# Fitting a minibinder to a DUF3826 domain-containing protein

A surface that mixes oily and charged groups poses a chemical problem. Covering nonpolar side chains releases water favorably, but covering a polar group costs energy unless it finds a new partner. The target here, a DUF3826 domain-containing protein from Lacipirellulaceae, offers such a surface, built mostly from helices.

Target sequence: MNRGMKGAVCMAFSRSLLLAAIGMGTAMGSGVAVAQTNDAYRKTVTQRAERIVAALDISDSGQRDRVVGLIADQYVDLSDAHAARDAALEEEGSDAQAIRDASHRVVVEHHRKFIATLSAELTPQQVDGVKNGMTYGVVPITYEGYLRLVPNLSDEQKRMILANLLEAREYAMDAGSSDEKHGWFGKYKGRINNRLSAAGIDLKQAERDLPKRRAAEQAK

Starting minibinder, 68 residues: DEEIFENRKKVALENIDLYDPETLVDLIMKLYDPYETPMVKDEEEKKKAKKKFRKKLKKEIKKKAKKK

Computed backbone of the complex, before any changes:
């Protein structure tokens, strides 16, 4: 197979293959299509990983290449787990809860191994950058948004907000679609808002006050 | 291109209640610039695309803000 010149690094590390069926999959007649889809998907997620790594300020090209490979492999492993789950759920008479529980265990194992191998290459700040890159940068945007919206948050409230966003990010980085990733943040933002409102913070009033605070900032 | 816009729009709308619209547009345009790969080498064409993207994003943000 001689077309590996473009994206050769991705193809060289591609061994994914897949047989991590979640115990109930039936892949009759789809093995070839899955392999072809994996090759195209691997190219896509390698490009995505390259964009993530470009933001990490890594000077060593060998380290950059290894981290790109780790991220791309993780996307492929997650995609394989989600596809195996979906195939098993298509089976007539299947136990949907057992299938989802088994899929969750596979995803958690991938997540633990990914973070461990990533942390052996990167600083904690760079690992945080990878997680943000896999989740559209939602955490820093949303966290800073709360701090600007409510300027008198206590340190405990700031920790609560950050902890909720970081927890949502852990789920979102393992999700199989953009909509699911954004859905996790929406759920946890609802939890944050409920906790702030219960503490007596009027979030609707804070939203109405934003234009006045922005105007005062620009007048400086 | 369309996928990039839709995801940036989703991030913006998730944060619509935390920022005034003008700040949010600026933040999304600035924060996601590292994801802008140089697929367009002509600097003038790149400026046009970025301006069009910003205008489209601003329109969506202001539309959502009015419904609040």

All structures and binding effects described here come from computation, and none has been measured. Each design is made from, and compared with, the best one so far, called the template. Mutations always refer to the binder.

## Helix 2 beside the target's Arg214

D26E leaves predicted affinity about the same. Asp26, in the binder's second helix, only grazes target Arg214, and the longer Glu26 finds no lasting partner. Binder Glu22 gains a salt bridge to that arginine, to no evident benefit. The starting design remains the template.

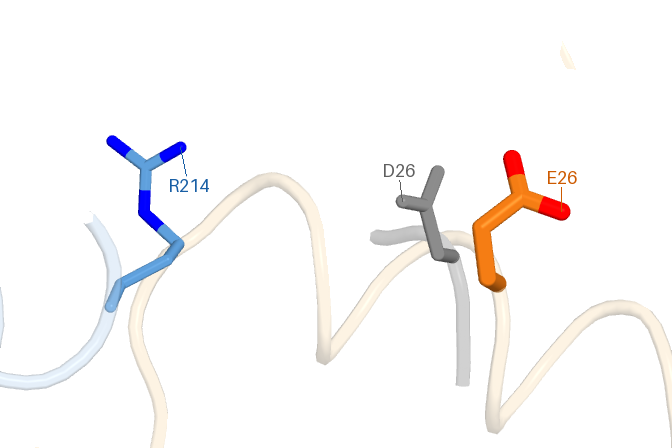
D26E near target Arg214, with the old side chain gray, the new one orange and target residues blue. Each close-up shows one of several predicted models, with close polar atoms joined by dashes; a bond that most other predictions lack is treated as absent in the text.

## Helix 1 along the target's Tyr136, His182 and Lys189

N7H+E14M+E22L also makes little difference to predicted binding. In helix 1, His7 reproduces Asn7's contact with target Tyr136 and hydrogen bond to Ser178. Met14 gives up Glu14's hydrogen bond to target His182 but lies against His182, Phe185, Gly186 and Lys189, while Leu22 in helix 2 leans on Arg214. Added packing may offset the lost polar bond.

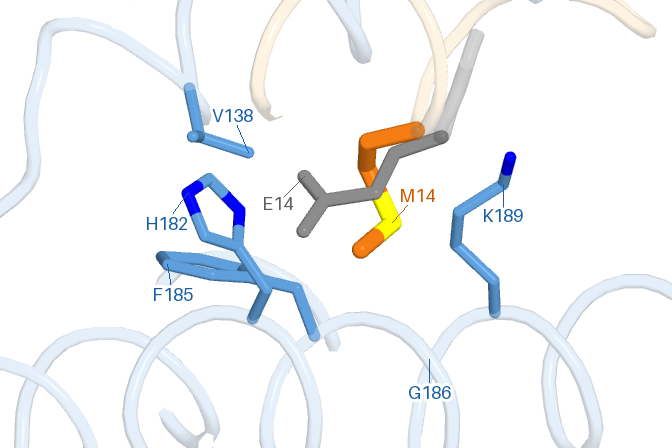
E14M among target Val138, His182, Phe185, Gly186 and Lys189.

N7G+E14P+D20I is a far poorer predicted binder. It has no reliable docked position, so explanations rest on the old contacts. Glycine and proline both tend to destabilize a helix, here one that runs along the target, and isoleucine cannot replace the salt bridge from loop residue Asp20 to target Arg214.

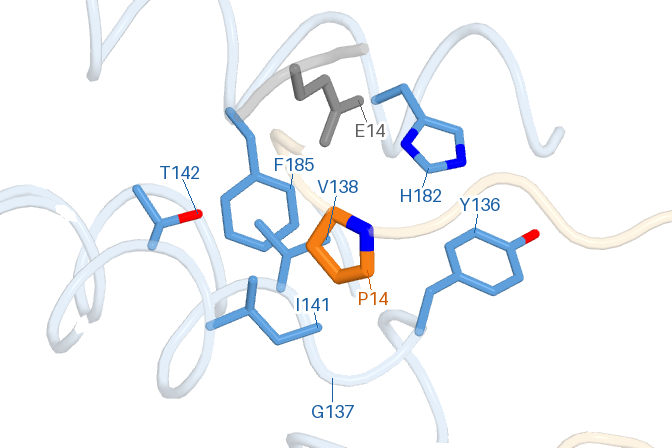
E14P laid onto the template's pose, near target Val138, Thr142, His182 and Phe185.

With E3W+K10N+T23Q, predicted affinity falls. Trp3 covers target Arg48 and Tyr136, where Glu3 merely brushed Arg48. However, Asn10 keeps only the hydrogen bond to target Ser178, losing Lys10's salt bridge to Asp179 and contact with His182. Gln23 touches target Arg214 without Thr23's hydrogen bond. These losses plausibly outweigh the new ring.

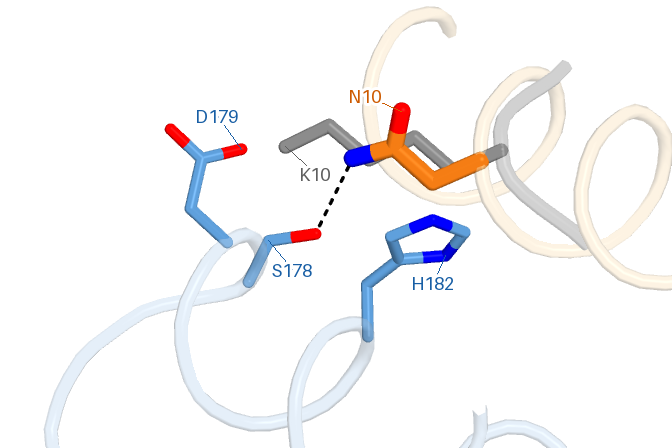
K10N beside target Ser178, Asp179 and His182.

K10Y+D17N+L18F is likewise a poorer predicted binder. Tyr10 still meets target His182 and hydrogen-bonds to Asp179, but neutral Asn17 forfeits Asp17's salt bridge to Lys189. Leu18, at the end of helix 1, sits against target Thr142, Gly145, Tyr146 and Lys189; Phe18 trades Thr142 and Lys189 for Leu149. Binder Lys68 also loses its pairing with target Glu207, so the cost could have several sources.

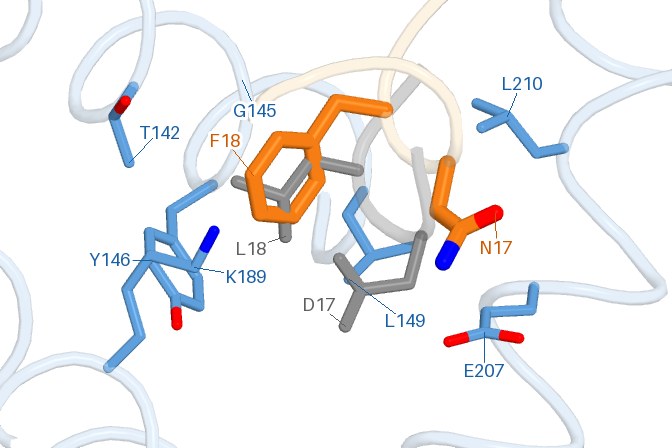
L18F and D17N near target Thr142, Gly145, Tyr146, Leu149 and Lys189.

N7L+E14R+Y35Q lowers predicted affinity. Leu7 stays on target Tyr136 but cannot hydrogen-bond to Ser178. Arg14 bonds to the backbone of target His182 while bringing positive charge near Lys189, possibly an unfavorable match. In helix 2, Gln35 loses Tyr35's faint contact with target Arg51, Asn132 and Gly133.

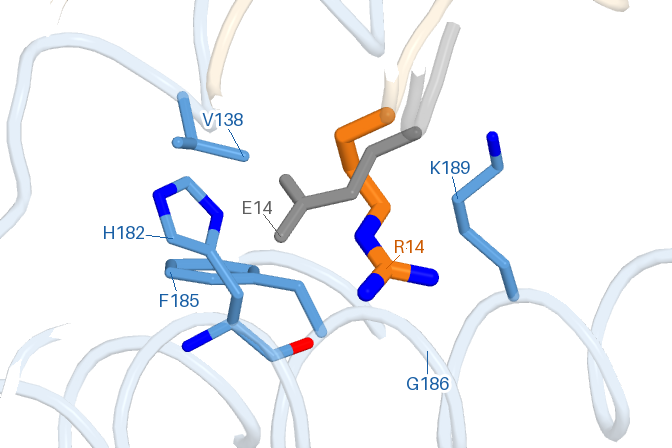
E14R facing target His182, Phe185 and Lys189.

For E3N+N15Q+D17M, predicted affinity falls sharply, and the binder cannot be placed with confidence. In the template, Asn15 rests on target Ile141 and Thr142 and hydrogen-bonds to the latter, a fit that a longer glutamine may spoil. Met17 also removes the charge that pairs with target Lys189. Glu3 had little contact to lose.

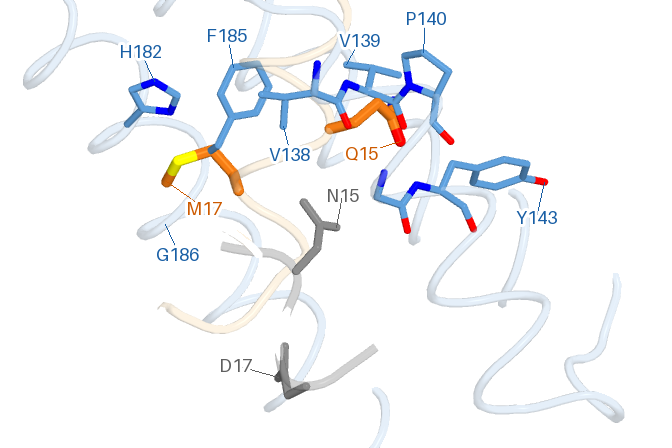
N15Q and D17M laid onto the template's pose, near target Val138, Thr142 and Phe185.

N7D+E14N+L31F is a poorer predicted binder. Asp7 and Asn14 preserve their predecessors' contacts, including hydrogen bonds to target Ser178 and His182, respectively. The clearer change is in helix 2, where Phe31 leaves the target Ile141 surface that Leu31 covered, and binder Tyr32 moves against it. The ring may fit badly, though this combination cannot establish that.

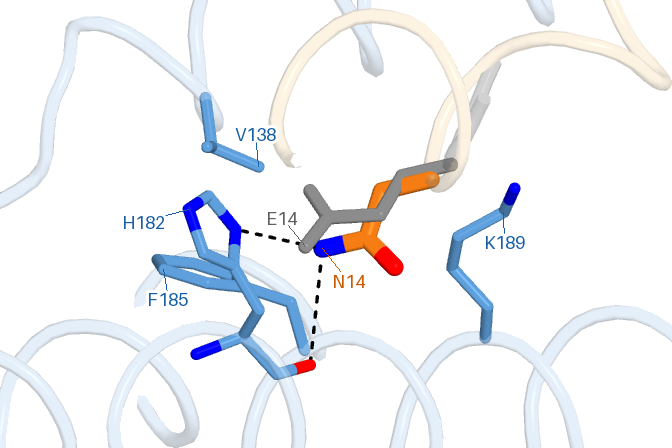
E14N with target Val138, His182, Phe185 and Lys189.

## Both helices around the target's Ile141 and His182

L31M alone leaves predicted affinity essentially unchanged. Methionine rests on target Ile141 just as leucine does, suggesting that a flexible nonpolar chain serves equally well here. The template keeps Leu31.

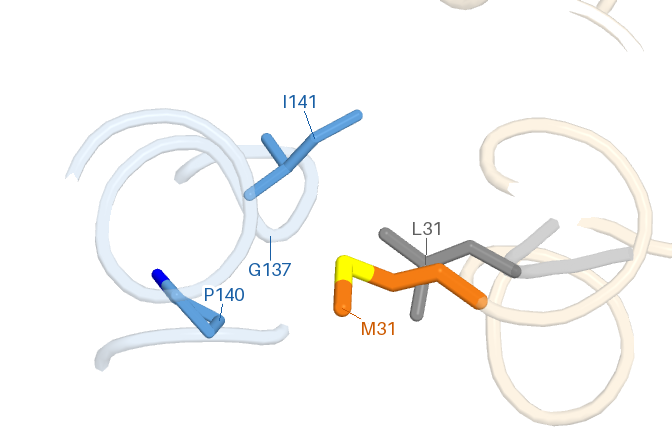
L31M beside target Gly137, Pro140 and Ile141.

K10E+E14M+D17I is a much poorer predicted binder, with no dependable binding geometry. Met14 was tolerated earlier, which points toward the other mutations. Glu10 would put negative charge beside target Asp179, and Ile17 cannot form a salt bridge with target Lys189.

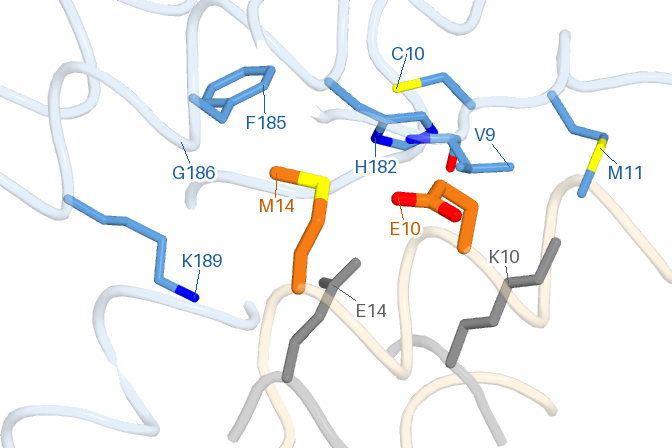
E14M and K10E, with target residues including His182, Phe185 and Lys189.

Y32F has no appreciable effect on predicted binding. Neither ring at this helix 2 position makes sustained contact with the target, so removing the hydroxyl probably costs nothing at the interface.

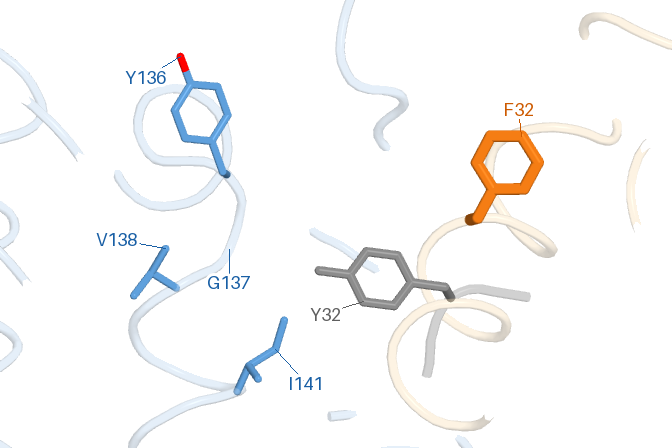
Y32F near target Tyr136, Gly137, Val138 and Ile141.

## Helix 1 and the following loop, from Thr142 to Arg214 of the target

With L18E, predicted affinity falls steeply and no credible complex emerges. This single mutation puts a carboxylate where leucine covers target Thr142, Gly145 and Tyr146. Although target Lys189 is close, stripping water from a charge against this largely nonpolar patch is probably too costly.

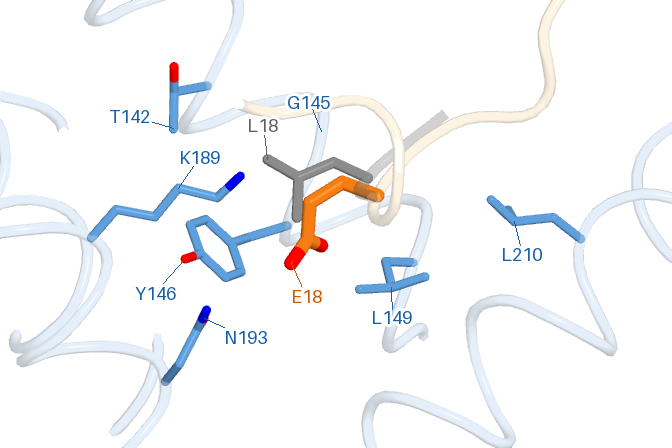
L18E laid onto the template's pose, among target Thr142, Gly145, Tyr146 and Lys189.

E14F is a better predicted binder. Glu14's side chain engaged target His182; phenylalanine surrenders that hydrogen bond but spreads across Val138, Thr142, His182, Phe185, Gly186 and Lys189, keeping the backbone hydrogen bond to Lys189. The likely lesson is that this hollow rewards broad nonpolar coverage. Methionine reached only part of it, and the polar replacements reached less. E14F becomes the template.

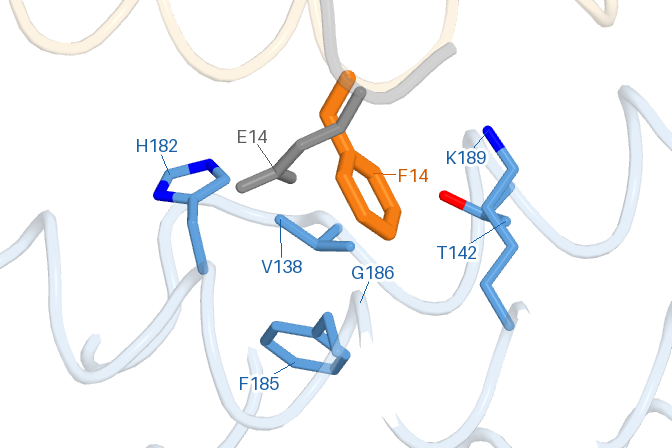
E14F among target Val138, Thr142, His182, Phe185, Gly186 and Lys189.

L18F+Y19R+D20N makes predicted affinity fall a long way, and the binder shifts on the target. Loop residue Tyr19 had lain against target Ile141, Gly145 and Arg148, hydrogen-bonding to the backbone of the first two. Arg19 loses all this and sets its positive charge near Arg148. Phe18 leaves target Thr142 and Tyr146, Asn20 releases Arg214, and binder Asp17 loses Lys189. The loop appears to help hold the whole arrangement in register.

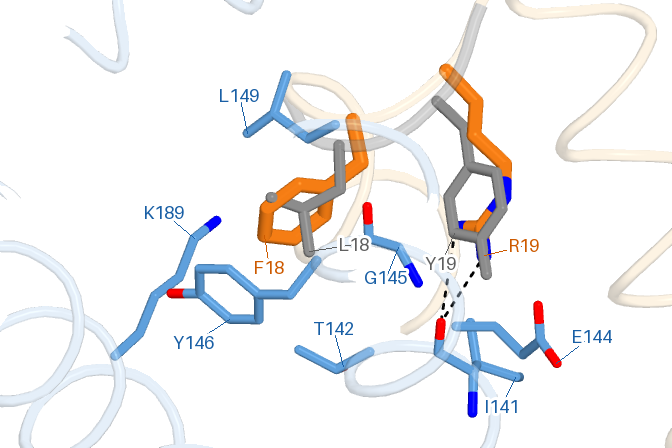
L18F and Y19R near target Ile141, Thr142, Gly145, Tyr146 and Leu149.

## The length of helix 1, from Tyr136 to Lys189 of the target

N7Y+K10Q+V11Q is a poorer predicted binder than the template. Tyr7 and Gln11 keep their predecessors' contact with target Tyr136 and add hydrogen bonds to the backbone around it. Gln10 bonds to target His182 but loses the Asp179 salt bridge. Meanwhile, binder Phe14 and Leu18 both lose packing against target Lys189. New hydrogen bonds may not repay the water they displace or the looser fit farther along.

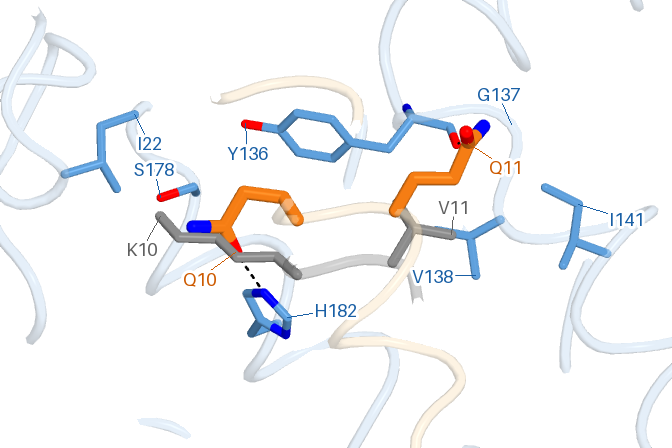
K10Q and V11Q near target Tyr136, Ile141, Ser178 and His182.

D17E+L18F+D20E holds predicted affinity roughly level, so the template stays. Glu17 preserves the salt bridge to target Lys189, while Glu20 still touches Arg214 but pairs with Arg148 instead. Phe18 retains leucine's contacts and adds target Leu149. Phenylalanine can therefore be accommodated here, and the earlier Phe18 designs may have suffered from their accompanying mutations.

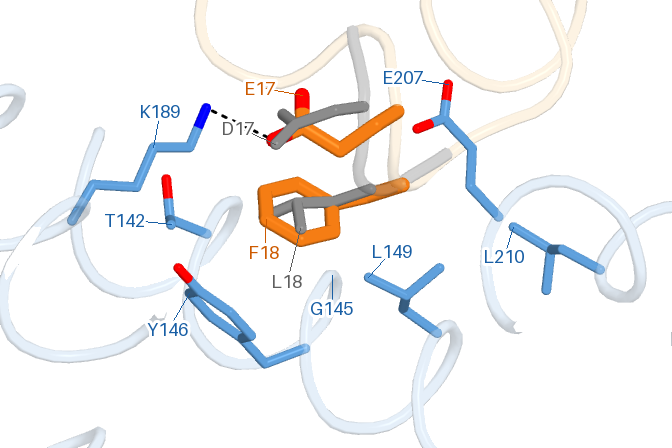
L18F and D17E near target Thr142, Tyr146, Leu149, Lys189 and Glu207.

V11H+D17K+Y19N is a far poorer predicted binder, whose position on the target is uncertain. His11 replaces a small nonpolar contact with target Tyr136, Lys17 would face target Lys189 with the same charge, and Asn19 lacks the ring that spanned target Ile141, Gly145 and Arg148. Any of these could contribute.

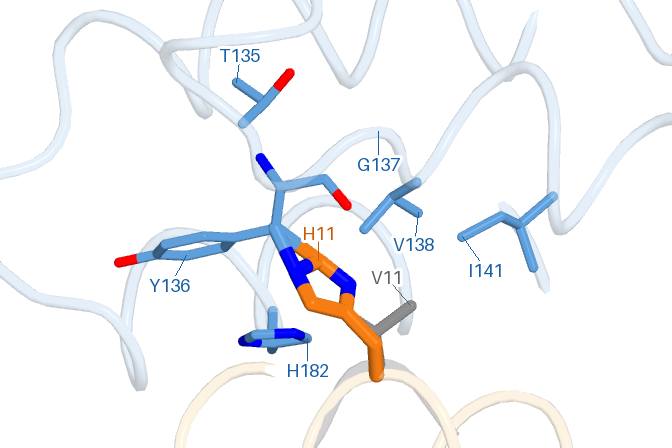
V11H near target Tyr136, Val138, Ile141 and His182.

With N7D+K10F+P34K, predicted affinity rises. Asp7 touches target Tyr136 as Asn7 did. Phe10 abandons lysine's polar bonds to target Ser178 and Asp179 and nestles against Tyr136, His182 and Phe185. In helix 2, Lys34 reaches target Ala55, where Pro34 had no lasting contact, and binder Tyr35 joins it. Aromatic packing and a better seated helix 2 are both plausible causes, but neither is isolated, and the earlier design with aromatic Tyr10 lost ground. All three mutations enter the template.

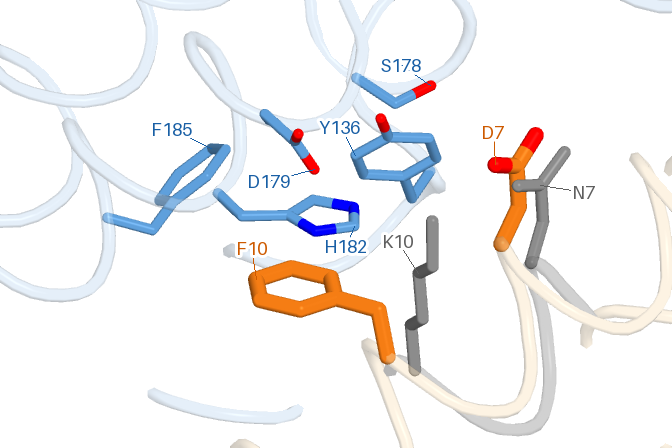
K10F and N7D among target Tyr136, Ser178, Asp179, His182 and Phe185.

## The assembled interface

The best design overall carries N7D+K10F+E14F+P34K. It is a far better predicted binder than the starting design, and its interface is modelled with confidence.

Final sequence: DEEIFEDRKFVALFNIDLYDPETLVDLIMKLYDKYETPMVKDEEEKKKAKKKFRKKLKKEIKKKAKKK

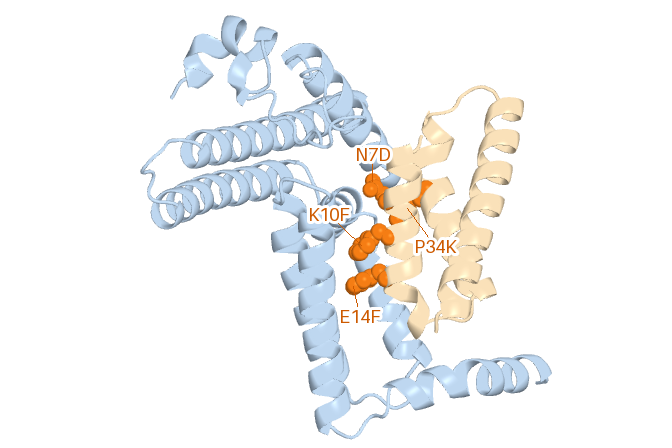
The final complex, with the target pale blue, the binder pale orange and side chains that differ from the start as orange spheres.

The predictions favor a nonpolar face on binder helix 1. The clearest evidence supports phenylalanine at 14, against target Val138, Thr142 and Phe185, and leucine at 18, over Thr142, Gly145 and Tyr146, where phenylalanine can also fit. Phe10 extends this face toward target Tyr136 and His182, though its benefit is shown only together with Asp7 and Lys34. On helix 2, leucine or methionine at 31 suits target Ile141.

Around that core, the favored designs keep binder Val11 by target Tyr136, Asn15 bonded to Thr142, and Tyr19 across Ile141, Gly145 and Arg148. They also keep acids at binder positions 17 and 20, facing target Lys189 and Arg214 or Arg148. These preferences are less certain because they come from combined mutations.

The predictions argue against an acid at binder position 18 and, more tentatively, against helix breakers in helix 1, positive charges facing the target's lysine and arginines, and extra hydrogen bonds gained at the expense of core packing.